The target, a bacterial acyl-CoA transferase: MPDSTREKALNALLALLETIDGVRAERNEPETETIPSGGLVSLRDGDPGEPEMLLSPLTYEWQHVAEIMVQKQHVDARTRDRDMDVILQAIDIAIDADCTLGGAVDLARLGAPEIITEAVEGAATIKAIRLPVLLEYTTTTPLG

The starting design, a 67-residue minibinder: SEEYNERALERFRRIAEEIYARNPDAIEDIENLYDRYRELPGITPEYQERMRRVLDRYRERYERRRR

Predicted complex (target, then binder):
């Protein structure tokens, strides 16, 4: 059974994240206490939302918000901030270079980053940023 | 339907312009979008041609930027 458009879109986004040097990219994996030294880029499926439905013929237009959590660990705050910024810029560059994810979506676009400011027990040297990614795609089924 | 085709053309134009605004060199992405849209069920040859003409305008802009 072939993958749905939604599944293809998310796998294409994961594949793009996997091209970024120095980070570990993963999708829907359990949280871990150990952050790889180069950083961790975790993709979550997020919220497909309610599609806009068109008739004659029936089609569905999706505005699917996926979520990327970027985590960087370092004892030195300045290094942690700089390395995080480098990772975020690399993600932005990668999406701009392939904003249809090889044709898997109509459009992939980064949303505004959310800096995670809550204290994380046992993780005072970890910086976390949540990046929403808008995925626009069109399907002929209501499942996406 | 005519409404469906017009809306698809409108959406194609909007997204192509957004791709271009973000990265004027992203012609491959606009071509990918065109390939998806011309194959949508219910798109007529007339509207496929109109979409192709939109794509051609971006192709021309891309060629000018390279030269």
């Amino acid at each position: 059974m072939p993958d749905s458009t939604r599944e293809k879109a998310l796998n294409a986004l994961l594949a793009l994240l996997e091209t970024i040097d120095g980070v570990r990219a993963e999708r829907n994996e359990p949280e871990t206490e150990t952050i790889p030294s180069g950083g961790l880029v975790s993709l979550r499926d997020g919220d497909p939302g309610e599609p806009e439905m068109l008739l004659s013929p029936l089609t569905y237009e999706w505005q699917h918000v996926a979520e990327i959590m970027v985590q960087k660990q370092h004892v030195d705050a300045r290094t942690r901030d700089r390395d995080m910024d480098v990772i975020l810029q690399a993600i932005d560059i990668a999406i701009d270079a392939d904003c249809t994810l090889g044709g898997a979506v109509d459009l992939a676009r980064l949303g505004a980053p959310e800096i995670i400011t809550e204290a994380v027990e046992g993780a005072a040297t970890i910086k976390a940023i949540r990046l929403p990614v808008l995925l626009e795609y069109t399907t002929t089924t209501p499942l996406g | 339907s005519e409404e469906y085709n017009e809306r698809a053309l409108e959406r194609f134009r909007r997204i192509a312009e957004e791709i271009y605004a973000r990265n004027p060199d992203a012609i491959e992405d606009i071509e990918n979008l065109y390939d998806r849209y011309r194959e949508l069920p219910g798109i007529t040859p007339e509207y496929q041609e109109r979409m192709r003409r939109v794509l051609d305008r971006y192709r021309e802009r891309y060629e000018r930027r390279r030269r």

The binder's first two helices face a site that runs from the target's Leu54 to Thr59 turn, across acidic strand residues Glu61, Asp106 and Glu136, to the stretch from Asp96 to Gly103. All structures and binding effects here are computed, not measured, and may be mistaken. Each round makes substitutions in the running best binder and is judged against it.

## Round 1

Q: In helix 1, binder Arg7 forms salt bridges with target Glu52 and Glu61 and rests against Leu54. Any predicted binding penalty from Arg7→His?

A: None; it's a bonus, and His7 is carried forward. Histidine keeps the contact with target Leu54 and both touches and hydrogen-bonds to Glu61. Its compact ring may fit well enough to outweigh the lost salt bridges.

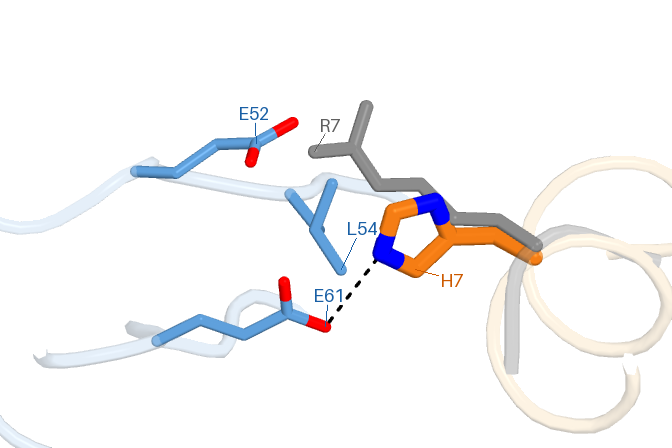
Arg7→His beside target Glu52, Leu54 and Glu61, with the old side chain gray, the new one orange and target residues blue. Only one of the repeated predictions is pictured each time, with dashes for its possible hydrogen bonds; some don't hold up in repeat predictions, and the text doesn't count them.

## Round 2

Q: Along helix 1, His7 bonds to target Glu61, while Arg11, Arg14 and Arg22 pair with the target acids Glu61, Asp106, Glu136 and Asp96. What would you anticipate from His7→Lys + Arg11→Asp + Arg14→His + Arg22→Met?

A: A steep predicted decline, and the binder cannot be placed reliably. Removing arginines and pointing an aspartate at acids probably spoils the charge match, though no single substitution can be blamed.

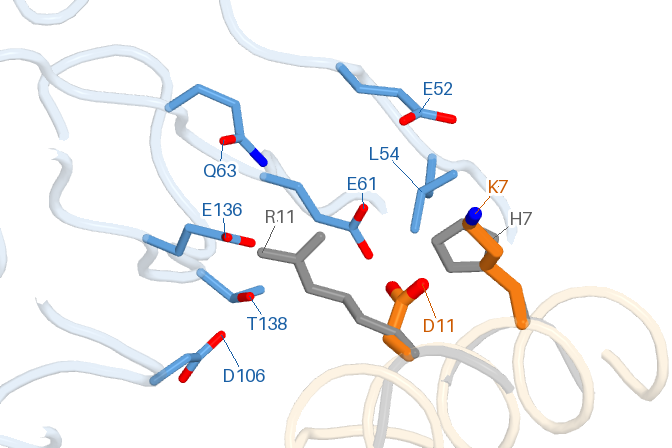
Arg11→Asp and His7→Lys, overlaid on the earlier pose, near target Glu52, Glu61, Asp106 and Glu136.

## Round 3

Q: Binder Arg11 sits among the target's acids, and Glu18, Arg22 and Leu33 meet target Arg109, Asp96 and Asp106, respectively. Is Arg11→Val + Glu18→Trp + Arg22→Tyr + Leu33→Lys beneficial, detrimental or neutral?

A: Strongly detrimental in the prediction, with no dependable bound arrangement. Valine, tryptophan and tyrosine cannot make salt bridges, which may explain part of the combined loss.

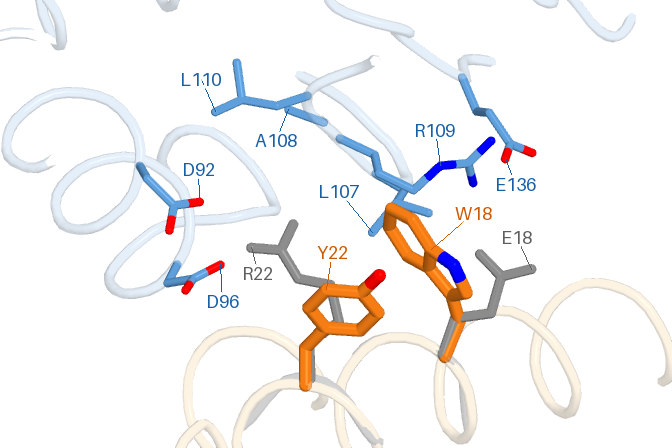
Arg22→Tyr and Glu18→Trp, overlaid on the earlier pose, near target Asp96, Leu107 and Arg109.

## Round 4

Q: Binder Arg59, in helix 3, has no lasting contact with the target. Could you tell me whether Arg59→Leu tends to improve or spoil binding?

A: It is predicted to improve it, and Leu59 joins the running best. Leucine also stays off the target, so contacts do not explain the gain. It may help the binder's own helices pack.

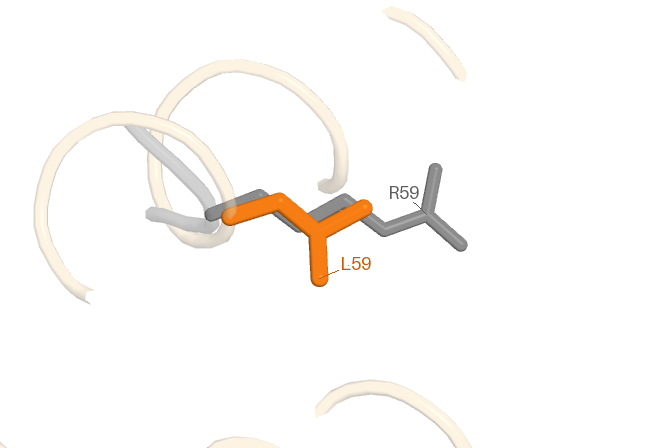
Arg59→Leu, with no target residue near enough to draw.

## Round 5

Q: In helix 2, binder Tyr37 touches and hydrogen-bonds to target Asp106, while binder Arg13, Arg61 and Arg64 lie off the interface. Any predicted penalty from Arg13→Glu + Tyr37→Ala + Arg61→Leu + Arg64→Glu?

A: None; it's a bonus, and all four are kept. No new residue holds a target contact, and binder Glu18 leaves target Leu107, so the interface offers no clear reason. The tyrosine's hydrogen bond appears dispensable in this combination.

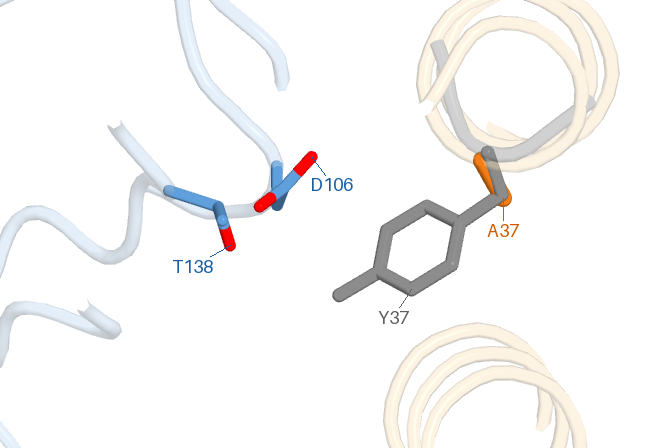
Tyr37→Ala beside target Asp106 and Thr138.

## Round 6

Q: Binder His7, Glu18 and Ile19 meet target Glu61, Arg109 and Cys99, respectively, and the binder's loop residue Gly42 grazes target Pro57. What would you expect from His7→Asn + Glu18→Asp + Ile19→Ser + Gly42→Met?

A: A large computed decline, leaving the binder's position uncertain. The smaller side chains on helix 1 may fall short of their partners, but their effects cannot be separated.

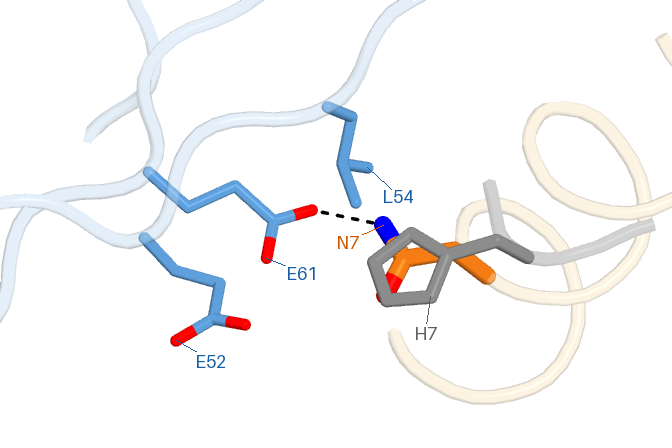
His7→Asn beside target Glu52, Leu54 and Glu61.

## Round 7

Q: Binder Arg11 forms salt bridges with target Glu61, Asp106 and Glu136. Which label fits Arg11→Tyr: beneficial, detrimental or neutral?

A: Detrimental, by a wide predicted margin. Tyrosine lies against target Glu61 and Asp106 and hydrogen-bonds to the latter, but the salt bridges vanish. These clustered acids seem to need a positive charge, consistent with the losses when aspartate or valine occupies this position in rounds 2 and 3.

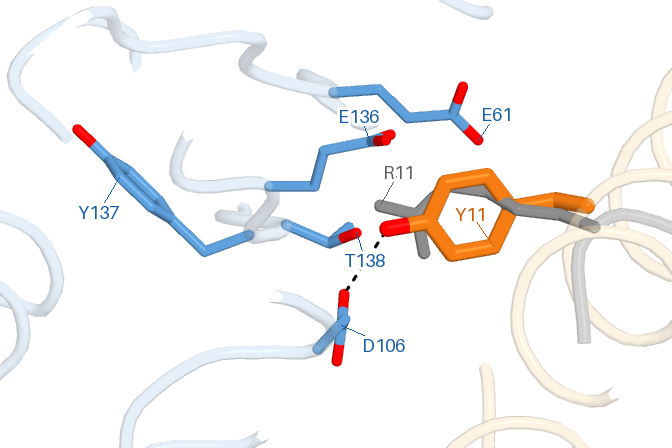
Arg11→Tyr among target Glu61, Asp106 and Glu136.

## Round 8

Q: Binder His7 and Asn32 hydrogen-bond to target Glu61 and Thr100, respectively; Leu33 leans on target Asp106, and Pro41 on target Pro57 and Thr140. Does His7→Asn + Asn32→Phe + Leu33→Glu + Pro41→Ile tend to improve or spoil binding?

A: It is predicted to spoil it badly, and no trustworthy placement emerges. A glutamate beside target Asp106 could be repelled, and phenylalanine cannot replace asparagine's hydrogen bond, though neither cause is isolated.

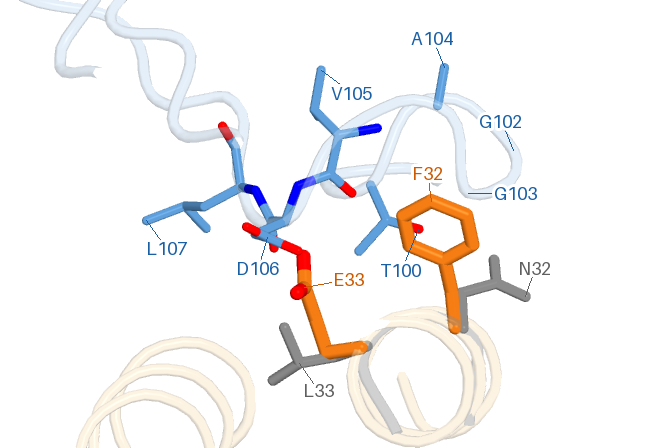
Asn32→Phe and Leu33→Glu, overlaid on the earlier pose, near target Thr100, Gly103 and Asp106.

## Round 9

Q: Early in helix 1, binder Tyr4 lies across target Leu54, Ser56, Pro57 and Thr59. Any binding penalty from Tyr4→Glu?

A: Yes, a heavy predicted penalty. Glutamate hydrogen-bonds to the backbone of target Leu55 and Ser56 but gives up Pro57 and Thr59. Binder Ser1 also loses its bonds to target Ser56, and binder Arg11 its salt bridge to target Glu61. The broad ring probably seats this end of the helix.

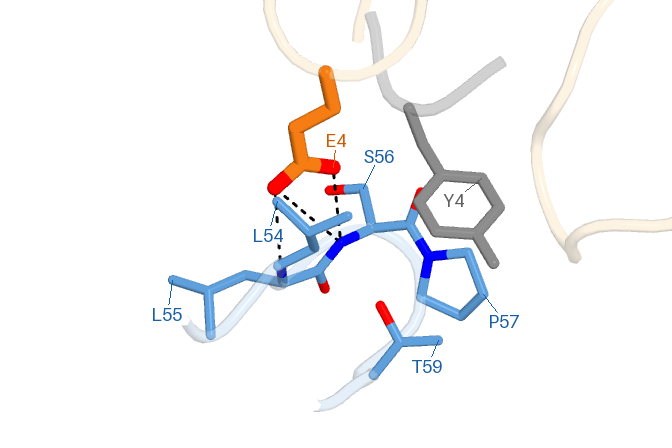
Tyr4→Glu beside target Leu54, Leu55, Ser56, Pro57 and Thr59.

## Round 10

Q: Binder Asp29 bonds to target Cys99 and Thr100, and Arg36 to target Gly103, Ala104 and Asp106. Binder Leu33 and Leu40 touch target Asp106 and Thr138, respectively. What would you anticipate from Asp29→Asn + Leu33→Met + Arg36→Phe + Leu40→Phe?

A: A sharp decline in modelled binding. All four still touch the target, but Asn29 misses target Thr100, and Phe36 lacks arginine's salt bridge and backbone bonds. Bulky nonpolar groups may sit poorly on this polar surface.

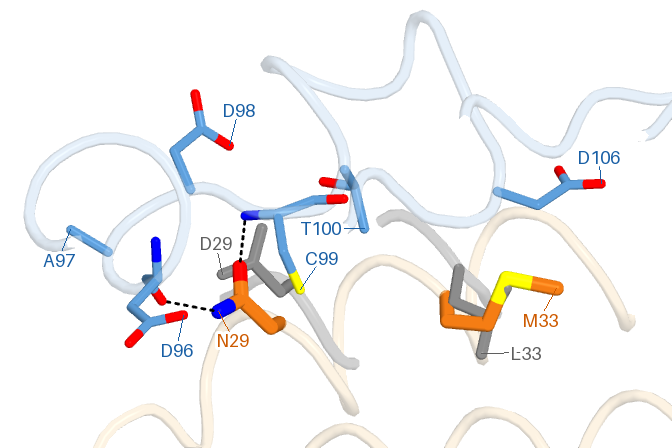
Asp29→Asn and Leu33→Met near target Asp98, Cys99, Thr100 and Asp106.

## Round 11

Q: Binder Glu39, at the end of helix 2, has no regular partner on the target. Would you label Glu39→Arg beneficial, detrimental or neutral?

A: Neutral, as computed, so Glu39 stays. Arginine finds no partner either, suggesting that positive charge adds little unless it reaches the target's acids.

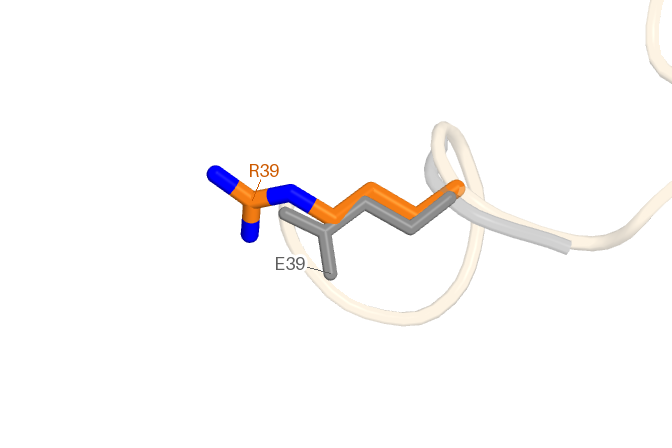
Glu39→Arg, with no target residue close enough to show.

## Round 12

Q: Binder Tyr4 covers the turn around target Pro57, while Glu18, Asn32 and Leu33 meet target Arg109, Thr100 and Asp106, respectively. Could you say whether Tyr4→His + Glu18→Asp + Asn32→Met + Leu33→Val improves or spoils binding?

A: It is expected to spoil it severely. Asp18 and Val33 keep those partners, but His4 no longer reaches target Leu54, and Met32 loses target Thr100. Loosening both ends of the site together is a plausible cause.

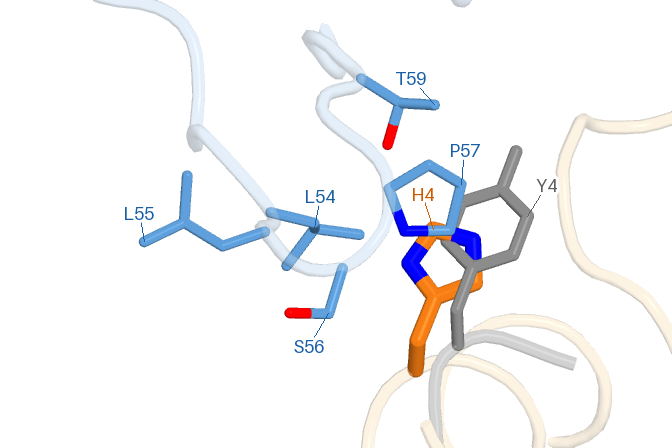
Tyr4→His beside target Leu54, Ser56, Pro57 and Thr59.

## Round 13

Q: In helix 2, binder Asp29 hydrogen-bonds to target Cys99 and Thr100 but sits near the like charge of Asp98. Any predicted penalty from Asp29→Asn alone?

A: None, and no real bonus either, so Asp29 remains. Asparagine preserves those bonds, removes the like charge and reaches the backbone of target Ala97. Hydrogen bonding seems to matter more than charge here, and this substitution alone does not account for round 10.

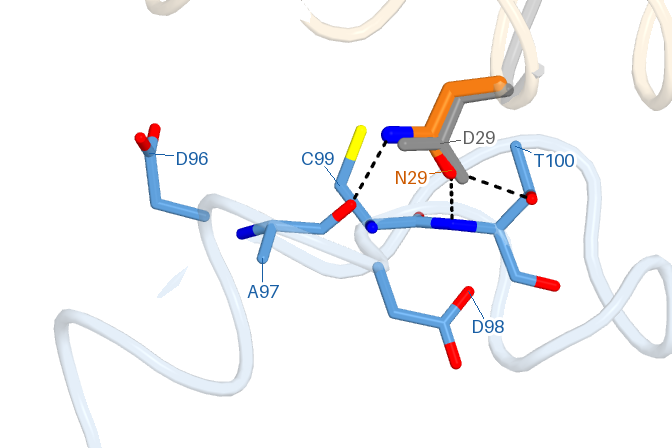
Asp29→Asn beside target Ala97, Asp98, Cys99 and Thr100.

## Round 14

Q: Binder Asp56 lies in helix 3, off the interface. If you tried Asp56→Glu, what would you anticipate?

A: Essentially no predicted change, and the running best stands. The longer side chain has the same charge and still finds no target partner, which likely explains the indifference.

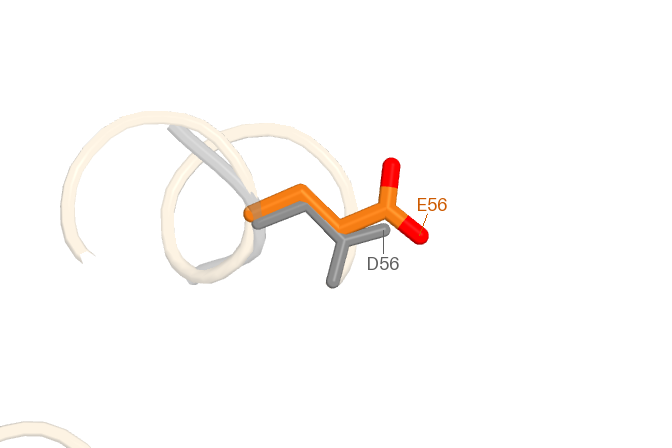
Asp56→Glu, with no target residue within drawing range.

## Round 15

Q: In the loop after helix 1, binder Asn23 hydrogen-bonds to the backbone of target Asp96. Is Asn23→Phe beneficial, detrimental or neutral?

A: Detrimental, the prediction says. The ring rests on target Asp96 and Cys99, but the hydrogen bond goes, as does binder Arg22's salt bridge to Asp96. The added packing apparently fails to repay those polar contacts.

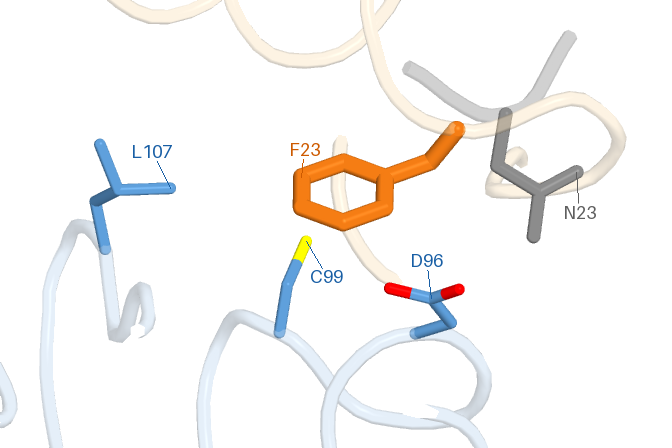
Asn23→Phe beside target Asp96, Cys99 and Leu107.

## Round 16

Q: From helix 2, binder Arg36 bonds to the backbone of target Gly103 and Ala104, touches Val105 and pairs with Asp106. Would you say Arg36→Ser tends to improve or spoil binding?

A: It seems to do neither in the prediction, and Arg36 is retained. Serine hydrogen-bonds to target Asp106, while binder Arg22 loses its salt bridge. A small polar group may suffice here, so a residue rich in contacts need not be essential.

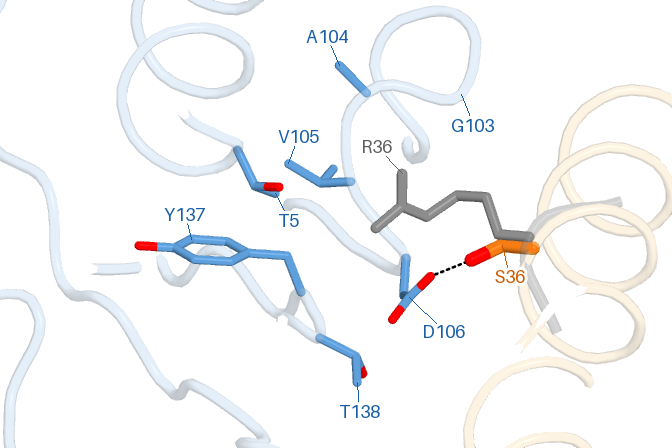
Arg36→Ser near target Gly103, Ala104, Val105 and Asp106.

## Round 17

Q: Binder Arg14 pairs with target Glu136, Ile15 touches target Asp106 and Leu107, Asn23 bonds to target Asp96, and Pro41 meets target Pro57 and Thr140. Any penalty from Arg14→Asn + Ile15→Met + Asn23→Tyr + Pro41→Gln?

A: Yes, a large predicted one. Target Glu136 loses its salt bridges to binder positions 11 and 14 and meets Met15 instead. Binder Tyr23 trades a hydrogen bond for packing, and Gln41 only brushes the target. The unpaired acid may contribute to the joint loss.

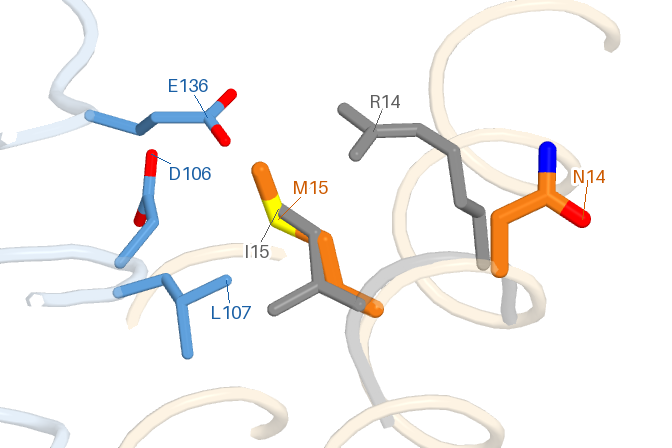
Ile15→Met and Arg14→Asn beside target Asp106, Leu107 and Glu136.

## Round 18

Q: Binder Tyr4 spans target Leu54, Ser56, Pro57 and Thr59. What outcome would you anticipate from Tyr4→Val?

A: A major decline in predicted binding. Valine merely skims target Leu55, Ser56 and Pro57. Nonpolar character alone seems insufficient; as with glutamate and histidine, the replacement probably lacks tyrosine's reach and breadth.

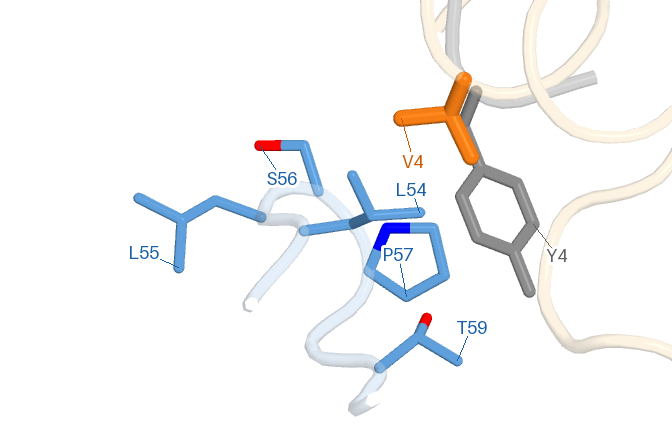
Tyr4→Val beside target Leu54, Leu55, Ser56, Pro57 and Thr59.

## What this target wants

The best design overall: SEEYNEHALERFERIAEEIYARNPDAIEDIENLYDRARELPGITPEYQERMRRVLDRYLELYEERRR

It carries Arg7→His + Arg13→Glu + Tyr37→Ala + Arg59→Leu + Arg61→Leu + Arg64→Glu. It is predicted to be far better than the start, and its interface is modelled with confidence.

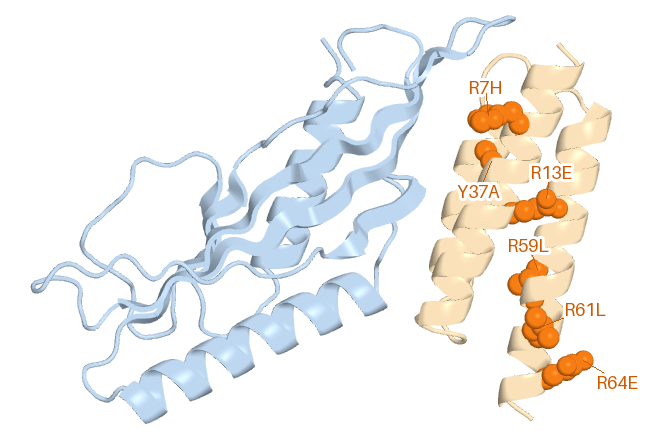
The final complex, with the target pale blue, the binder pale orange and side chains that differ from the start as orange spheres.

The predictions most clearly favor a broad aromatic side chain at binder position 4, over the turn around target Pro57, and arginine at 11, among target Glu61, Asp106 and Glu136. They prefer histidine to arginine at binder position 7, and hydrogen-bonding asparagine to an aromatic ring at 23. Position 29 accepts aspartate or asparagine, and 36 arginine or serine. Away from the target, leucine is favored at 59.

Binder Arg14, Glu18, Arg22 and Asn32 supply polar contacts, and Ile15, Ile19 and Leu33 supply packing. They look worth keeping, though they change only in groups. The predictions argue against shrinking Tyr4, removing positive charge from the acidic patch, or trading fitted hydrogen bonds for nonpolar bulk.